# Reading a nanobody interface on a bacterial cupin

A phenylalanine on a strand of the target, a bacterial cupin type-1 domain-containing protein, was the lone aromatic residue in a site otherwise made of aliphatic side chains, exposed backbone and charged loops.

Target sequence: MSVKHAEDVEKKDVAAGKDTTIQVLISAQEGPNFALRKFSMLPGGGMPRHTNAVEHEQYVLRGRARVGIGGEDHEVRAGDALFIPEGAIHYYENIGEEPFEFLCIVPNKPDEIKVVEEGC

Starting nanobody (VHH): QVQLQESGGGLVQPGGSLRLSCAASGFTFRSYIMSWVRQAPGEGREWVSAILVAKGYTYYADSVKGRFTIARDNVKNTLYLLMDSLKSDDTAVYYCARQNGLIAEVDDVSIWGQGTQVTVSS

Folding the sequences together gives this model.
């Protein structure tokens, strides 16, 4: 069992994004069924259109972003909850002037990220 | 069917330069994060650099920042590592790798190349 402050958890660069970091708050070694992660995207940063083999449940902590899910665009802000089905195409774009931060819960199952070709 | 084939390794003097190539086939190159990983004699594998192929976003280990440049050619489906200011510590087998997840890590590679030897000696 564990209790941590996010400021004490290492930020790692997200290779699938721009100006995007991830902190693994609760890892597969601690919680066998789910991982809890915190993402931060600087203004103008985000992730291109991509798919994952696992579903995501997300909760926005701070900032504003444009988020595409399954071909529908949304503007999200602190307090919004997002569900991204496995295999759904999604993207994030921080459209605000402060970091866009959200929590992300994924099942601890095998995953594979695939970036979708740009624009066509 | 999926293949990664490295080339361009060799013997080089300290301070010299070398360009590695990795030909990719059997998968949609543009969909992936690709990386270079190296293994020095008697050591574990060490992540070196990564690129988000579709967008060209690049990432480097601190040990190579400013000296190495990762690049790709989406027409030829080829990954490159341009190595400048080489040091003896850069001596290793260099592997081309296709990454599985969001973070470029040695433990999250789906496909490995065969490796190409780089030797930096005086």
């Amino acid at each position: 069992m564990s209790v941590k402050h996010a400021e004490d958890v290492e930020k790692k660069d997200v290779a699938a994004g721009k100006d995007t970091t991830i902190q693994v708050l609760i890892s597969a070694q601690e919680g066998p069924n789910f991982a809890l992660r915190k993402f931060s995207m600087l203004p103008g940063g985000g992730m291109p259109r991509h798919t994952n083999a696992v579903e995501h449940e997300q909760y926005v902590l701070r900032g504003r972003a444009r988020v595409g899910i399954g071909g529908e665009d949304h503007e999200v802000r602190a307090g919004d909850a997002l569900f991204i089905p496995e295999g759904a195409i999604h993207y994030y774009e921080n459209i605000g002037e402060e970091p866009f931060e959200f929590l992300c819960i994924v099942p601890n199952k095998p995953d594979e990220i695939k970036v979708v070709e740009e624009g066509c | 069917q999926v293949q990664l084939q490295e080339s361009g390794g060799g013997l080089v003097q300290p301070g010299g330069s070398l360009r590695l190539s990795c030909a990719a086939s059997g998968f949609t190159f543009r969909s992936y994060i690709m990386s270079w990983v190296r293994q020095a004699p008697g050591e574990g594998r060490e992540w070196v650099s990564a690129i988000l192929v579709a967008k060209g976003y690049t990432y480097y280990a601190d040990s190579v920042k400013g000296r190495f440049t990762i690049a790709r050619d989406n027409v030829k489906n080829t990954l490159y590592l341009l190595m400048d200011s080489l040091k003896s510590d850069d001596t290793a087998v260099y592997y081309c790798a296709r990454q599985n997840g969001l973070i470029a890590e040695v433990d999250d590679v789906s496909i490995w190349g065969q490796g190409t030897q780089v030797t930096v000696s005086s």

All structures and outcomes here were computed rather than measured, so they may be mistaken. Numbering runs sequentially along each chain and follows no antibody scheme.

At the start, the binder's CDR3 reached target Phe39, CDR1 lay along target Lys114 and Val115, and CDR2 covered the target loop from Asp13 to Lys18. Each design was built on and compared with the best so far, called the reference.

## The CDR3 loop and the rim

Note re G101P: it greatly weakened predicted affinity for the target. Binder Gly101 had only grazed target Ile113, and the proline variant could not be placed reliably. Proline restricts the backbone and removes its amide hydrogen, so the cost plausibly lay in the shape of CDR3.

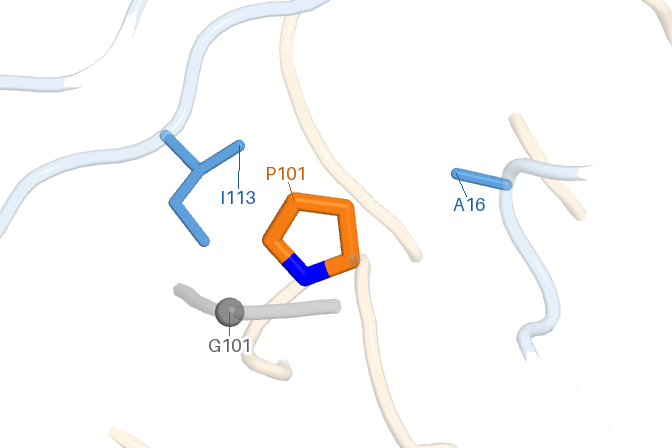
G101P beside target Ala16 and Ile113, with the old side chain gray, the new one orange and target residues blue. In every panel, a dashed line is a polar contact in that particular model; the text follows the consensus of the predictions, so the two can differ.

In this model, R30M+Y57Q appeared to leave the binder far worse at binding. Binder Arg30 had hardly met target Val115, whereas Tyr57 had rested against target Gly17 and Lys18. No trustworthy complex emerged. Losing the aromatic cover over that loop is a reasonable suspect, but neither change was tested alone.

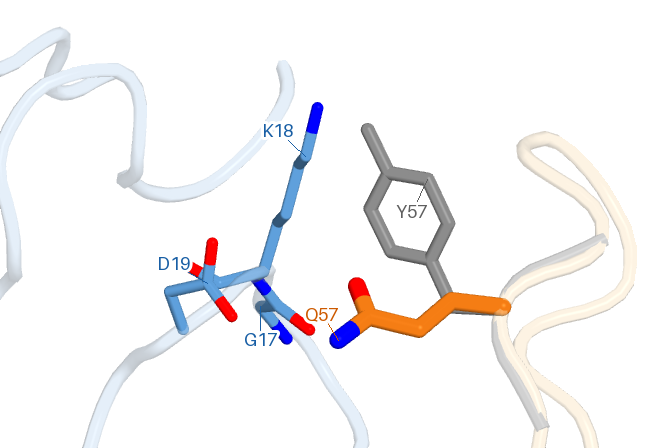
Y57Q laid onto the earlier design's pose, with target Gly17, Lys18 and Asp19.

There was reason to expect that N100S made binding stronger, and it became the reference. Binder Asn100 had hydrogen-bonded to the backbone of target Asp111. Serine gave that up but kept the main-chain bond to target Ile113. Since a contact was lost, the gain may reflect an easier fit for a smaller polar side chain.

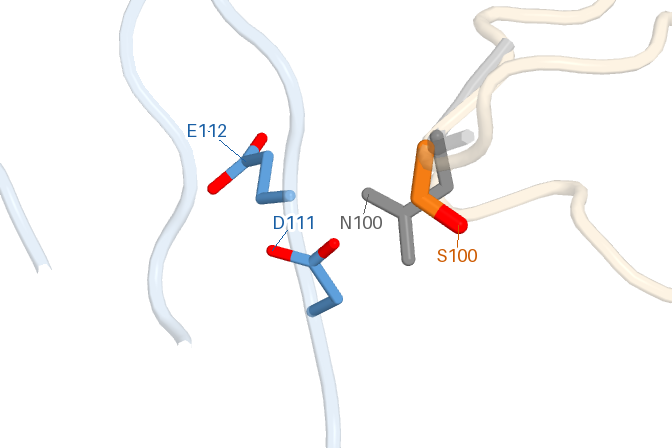
N100S beside target Asp111 and Glu112.

## The CDR2 face and the Phe39 patch

Note re L52Y+A54R: predicted affinity fell sharply. Binder Leu52 had sat against target Ala16 and Val115, and Ala54 against target Val115 and Glu117. Although arginine could in principle pair with that glutamate, no convincing binding mode remained. The larger side chains may have crowded a close-fitting surface.

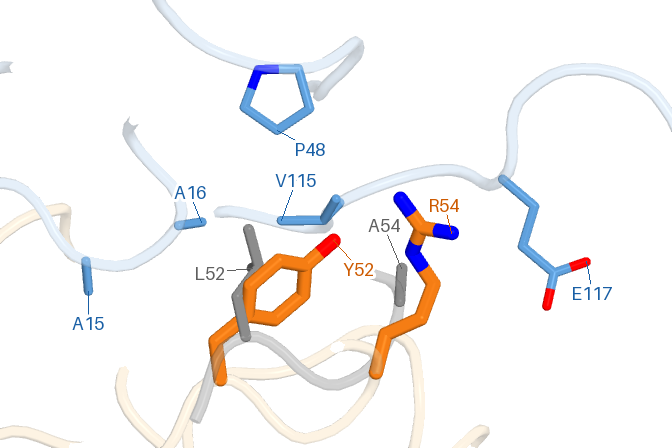
L52Y+A54R among target Ala15, Ala16, Pro48, Val115 and Glu117.

In this model, R30M+L102H appeared to make a much poorer binder, with no dependable placement. Binder Arg30 had only brushed target Glu117, but Leu102 had nestled against target Val14, Phe39 and Ile113 while its backbone bonded to target Ala15. A polar imidazole probably suits that greasy patch badly, though R30M may share the blame.

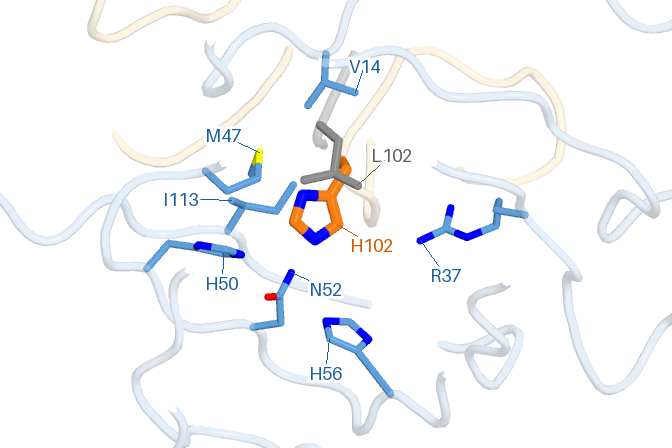
L102H among target Val14, Arg37, Met47, His50, Asn52, His56 and Ile113.

## Along the target's Ile113 strand

There was reason to expect much weaker binding from S100V. The main-chain bond to target Ile113 disappeared, leaving valine only skimming target Asp111 to Ile113. Binder Ser31 and Ala54 lost contacts with target Val115, and binder Lys55 left target Pro48, although binder Glu105 reached target Lys12. A branched, nonpolar side chain here seemed to shift the wider interface.

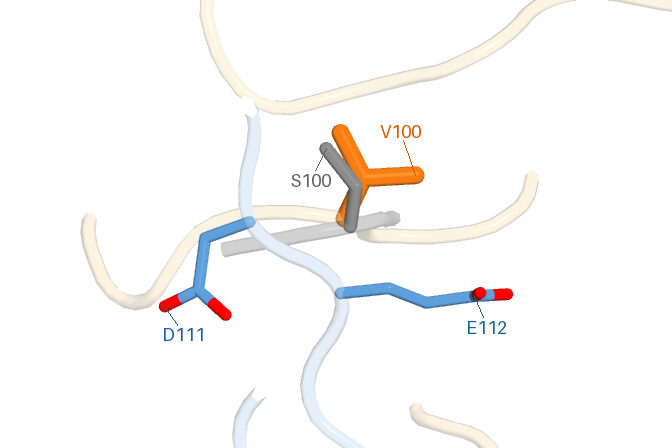
S100V beside target Asp111 and Glu112.

Note re G101S: it lowered predicted affinity. Serine, like glycine, made only glancing contact with target Ile113, but neighbouring binder Leu102 lost its packing against target Val14. Binder Glu105 again met target Lys12. Together with the proline result, this suggested that glycine's backbone freedom helped seat the next residue.

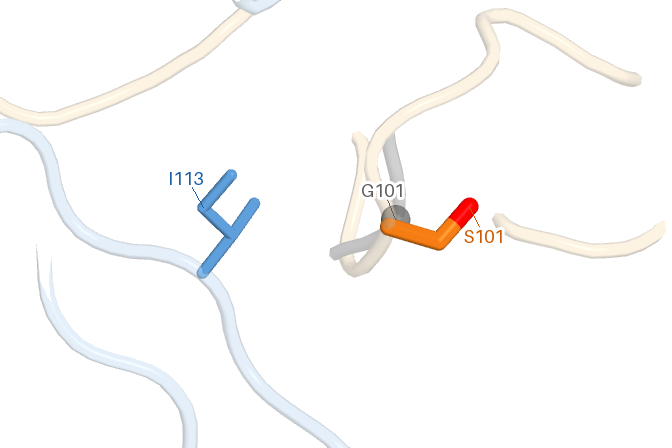
G101S beside target Ile113.

In this model, S31T+S100N appeared to leave the binder far worse at binding. Binder Ser31 had leaned on target Lys114 and hydrogen-bonded to the backbone of target Val115, while binder Ser100 paired with target Ile113. The variant's position was too uncertain to read. It undid the earlier gain at position 100, and threonine may have added strain along the same strand.

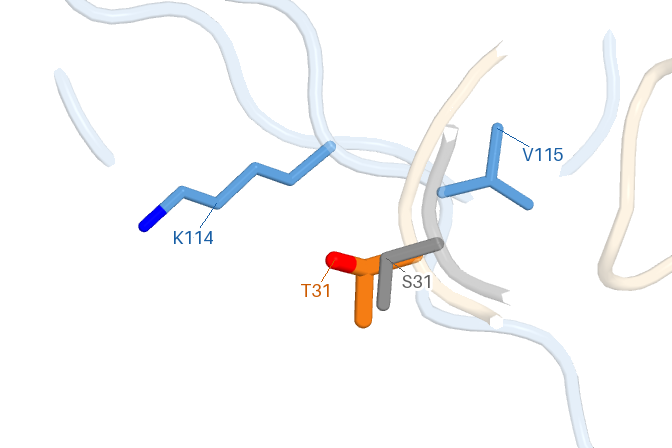
S31T beside target Lys114 and Val115.

There was reason to expect that A54G+R98K made binding weaker. Without its methyl group, binder position 54 stopped packing against target Val115 and Glu117 and merely grazed the latter. Binder Lys98 kept the salt bridge that arginine had made with target Glu112. Lost packing was the visible difference, but lysine's different reach could also have mattered.

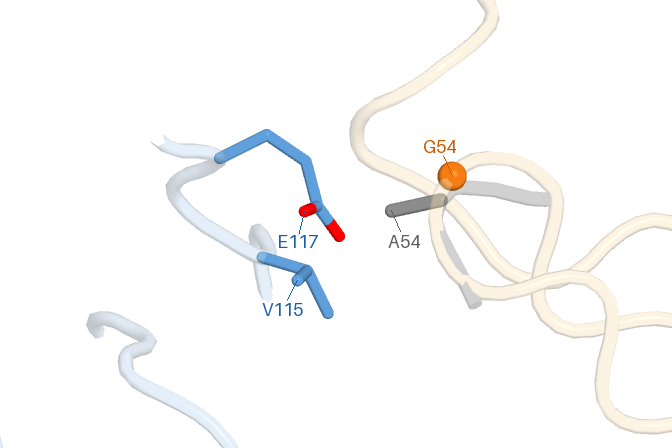
A54G beside target Val115 and Glu117.

Note re S31T+I33V: computed affinity declined. Binder Thr31 retained the contact with target Lys114 and the main-chain pairing with target Val115, but lost serine's side-chain bond to that backbone. Binder Val33 still met target Ala15 and Ala16, as isoleucine had. Either the missing bond or the smaller hydrophobic surface could account for the drop.

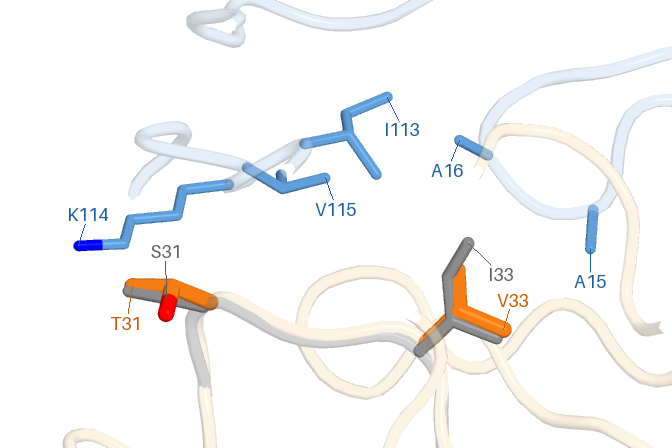
S31T+I33V with target Ala15, Ala16, Ile113, Lys114 and Val115.

## Around the target's Ala15 loop

In this model, S31G+Y59L appeared to leave the binder better at binding, and both changes joined N100S in the reference. Binder Gly31 kept only the main-chain bond to target Val115. Binder Leu59 still covered target Asp13 and Ala15, without tyrosine's bond to the backbone of target Gly17. Binder Tyr32 also lost its bond to target Glu112, and binder Ala54 its packing against target Val115. These losses did not explain the gain, and neither change could be credited alone.

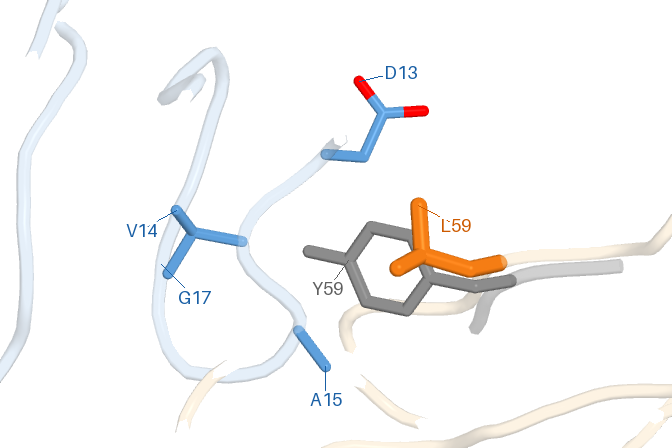
Y59L with target Asp13, Val14, Ala15 and Gly17.

There was reason to expect that L102S made binding far weaker. Binder Ser102 kept the backbone bond to target Ala15 and added another to Ala16, yet leucine's packing against target Val14, Phe39 and Ile113 vanished. This isolated change argued that backbone bonding could not substitute for filling the hydrophobic patch.

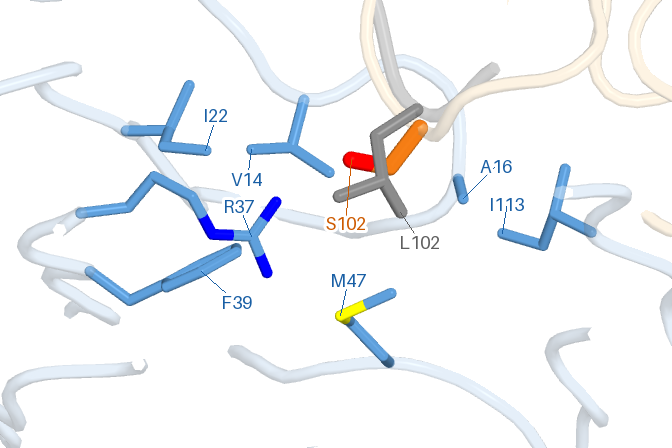
L102S among target Val14, Ala16, Ile22, Arg37, Phe39, Met47 and Ile113.

Note re L52D+S100R: predicted affinity dropped steeply, and no reliable arrangement was found. Binder Leu52 had touched target Ala16, Pro48 and Val115, nonpolar company for a carboxylate. Binder Ser100 had paired with the backbone of target Ile113, where arginine might be too bulky. Either mismatch could have been enough.

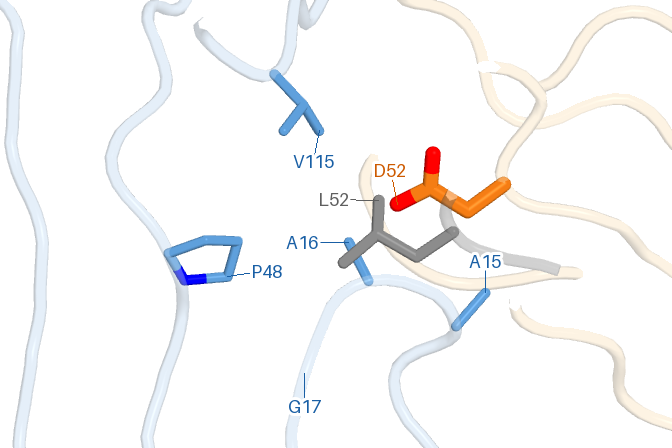
L52D among target Ala15, Ala16, Gly17, Pro48 and Val115.

In this model, G31S+L102I appeared to improve binding, and this design became the reference. Restored binder Ser31 regained its side-chain bond to the backbone of target Val115, and binder Tyr32 again bonded to target Glu112. Binder Ile102 kept leucine's contacts while adding packing and a main-chain bond with target Ala16. Isoleucine's branching may fit the patch well, but its contribution could not be separated from serine's.

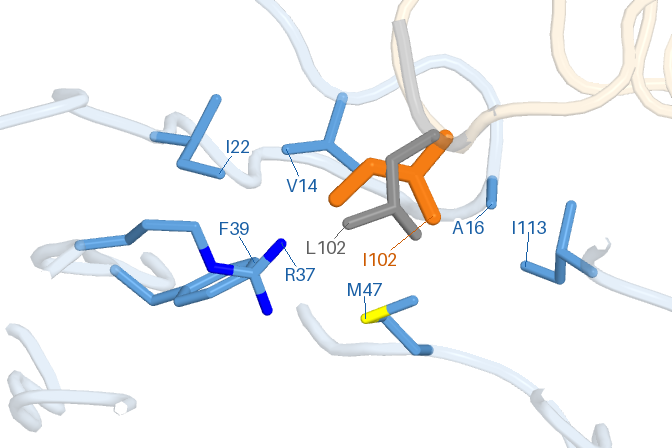
L102I among target Val14, Ala16, Ile22, Arg37, Phe39, Met47 and Ile113.

## CDR1 and its neighbours

There was reason to expect that I33L+A54V made binding weaker. Binder Leu33 held on to target Ala15 but lost Ala16. Binder Val54 reached target Glu117 as well as Val115, and binder Ile102 picked up target Met47. The extra contacts did not rescue the design, perhaps because the original shapes fitted more comfortably.

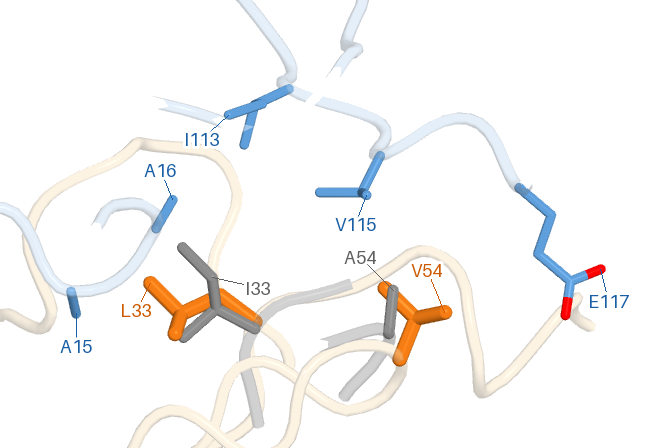
I33L+A54V with target Ala15, Ala16, Ile113, Val115 and Glu117.

Note re Y32N: it reduced predicted affinity. Binder Tyr32 had hydrogen-bonded to target Glu112 and lain against both it and Lys114, whereas asparagine offered only a bond to the lysine. Binder Arg98 now sat near that same positive charge, and binder Ile102 lost its backbone bond to target Ala16. New packing and backbone bonding between binder Ala104 and target Asp13 apparently did not compensate.

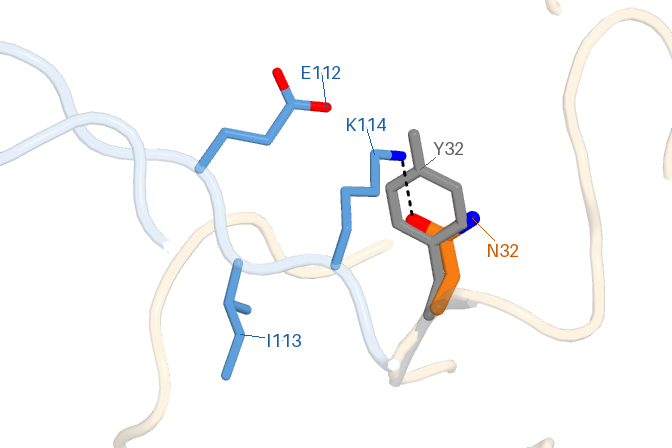
Y32N beside target Glu112, Ile113 and Lys114.

## The interface as a whole

The best design overall came from the G31S+L102I step and was predicted to bind far better than the start. With Ser31 restored, its net changes were Y59L+N100S+L102I. Its modelled interface, which also showed a salt bridge from binder Glu105 to target Lys12, carried only moderate confidence.

Final sequence: QVQLQESGGGLVQPGGSLRLSCAASGFTFRSYIMSWVRQAPGEGREWVSAILVAKGYTLYADSVKGRFTIARDNVKNTLYLLMDSLKSDDTAVYYCARQSGIIAEVDDVSIWGQGTQVTVSS

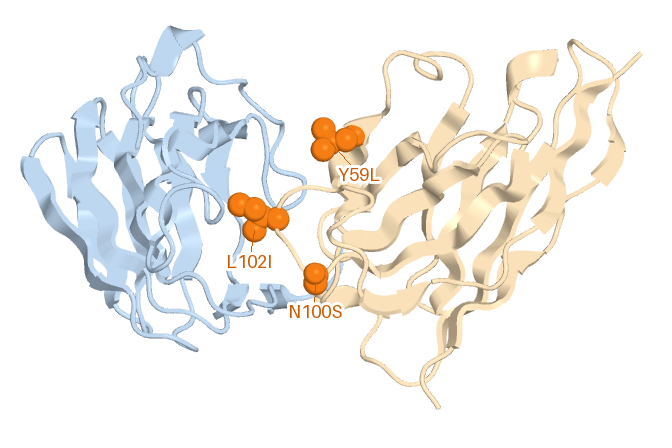
The whole final complex, with the target pale blue, the binder pale orange and side chains that differ from the start as orange spheres.

The predictions favored a branched aliphatic residue, isoleucine or leucine, at binder position 102, covering target Val14, Phe39 and Ile113 while its backbone paired with the target's Ala15 loop. Leading into it, they preferred a small serine at 100, bonded through its main chain to target Ile113, and glycine at 101.

Along the target's Glu112 to Val115 stretch, they favored binder Tyr32, and the best design also kept Ser31 for backbone bonding and Arg98 for its salt bridge. Binder Ile33, Leu52, Ala54, Tyr57 and Leu59 supplied the surrounding packing, though the evidence for these came only from paired changes.

The clearest things to avoid, by these predictions, were a polar residue at 102, valine at 100, replacing Gly101 and trading the Tyr32 ring for asparagine. More tentatively, they also argued against bulk or charge at binder positions 52 and 54.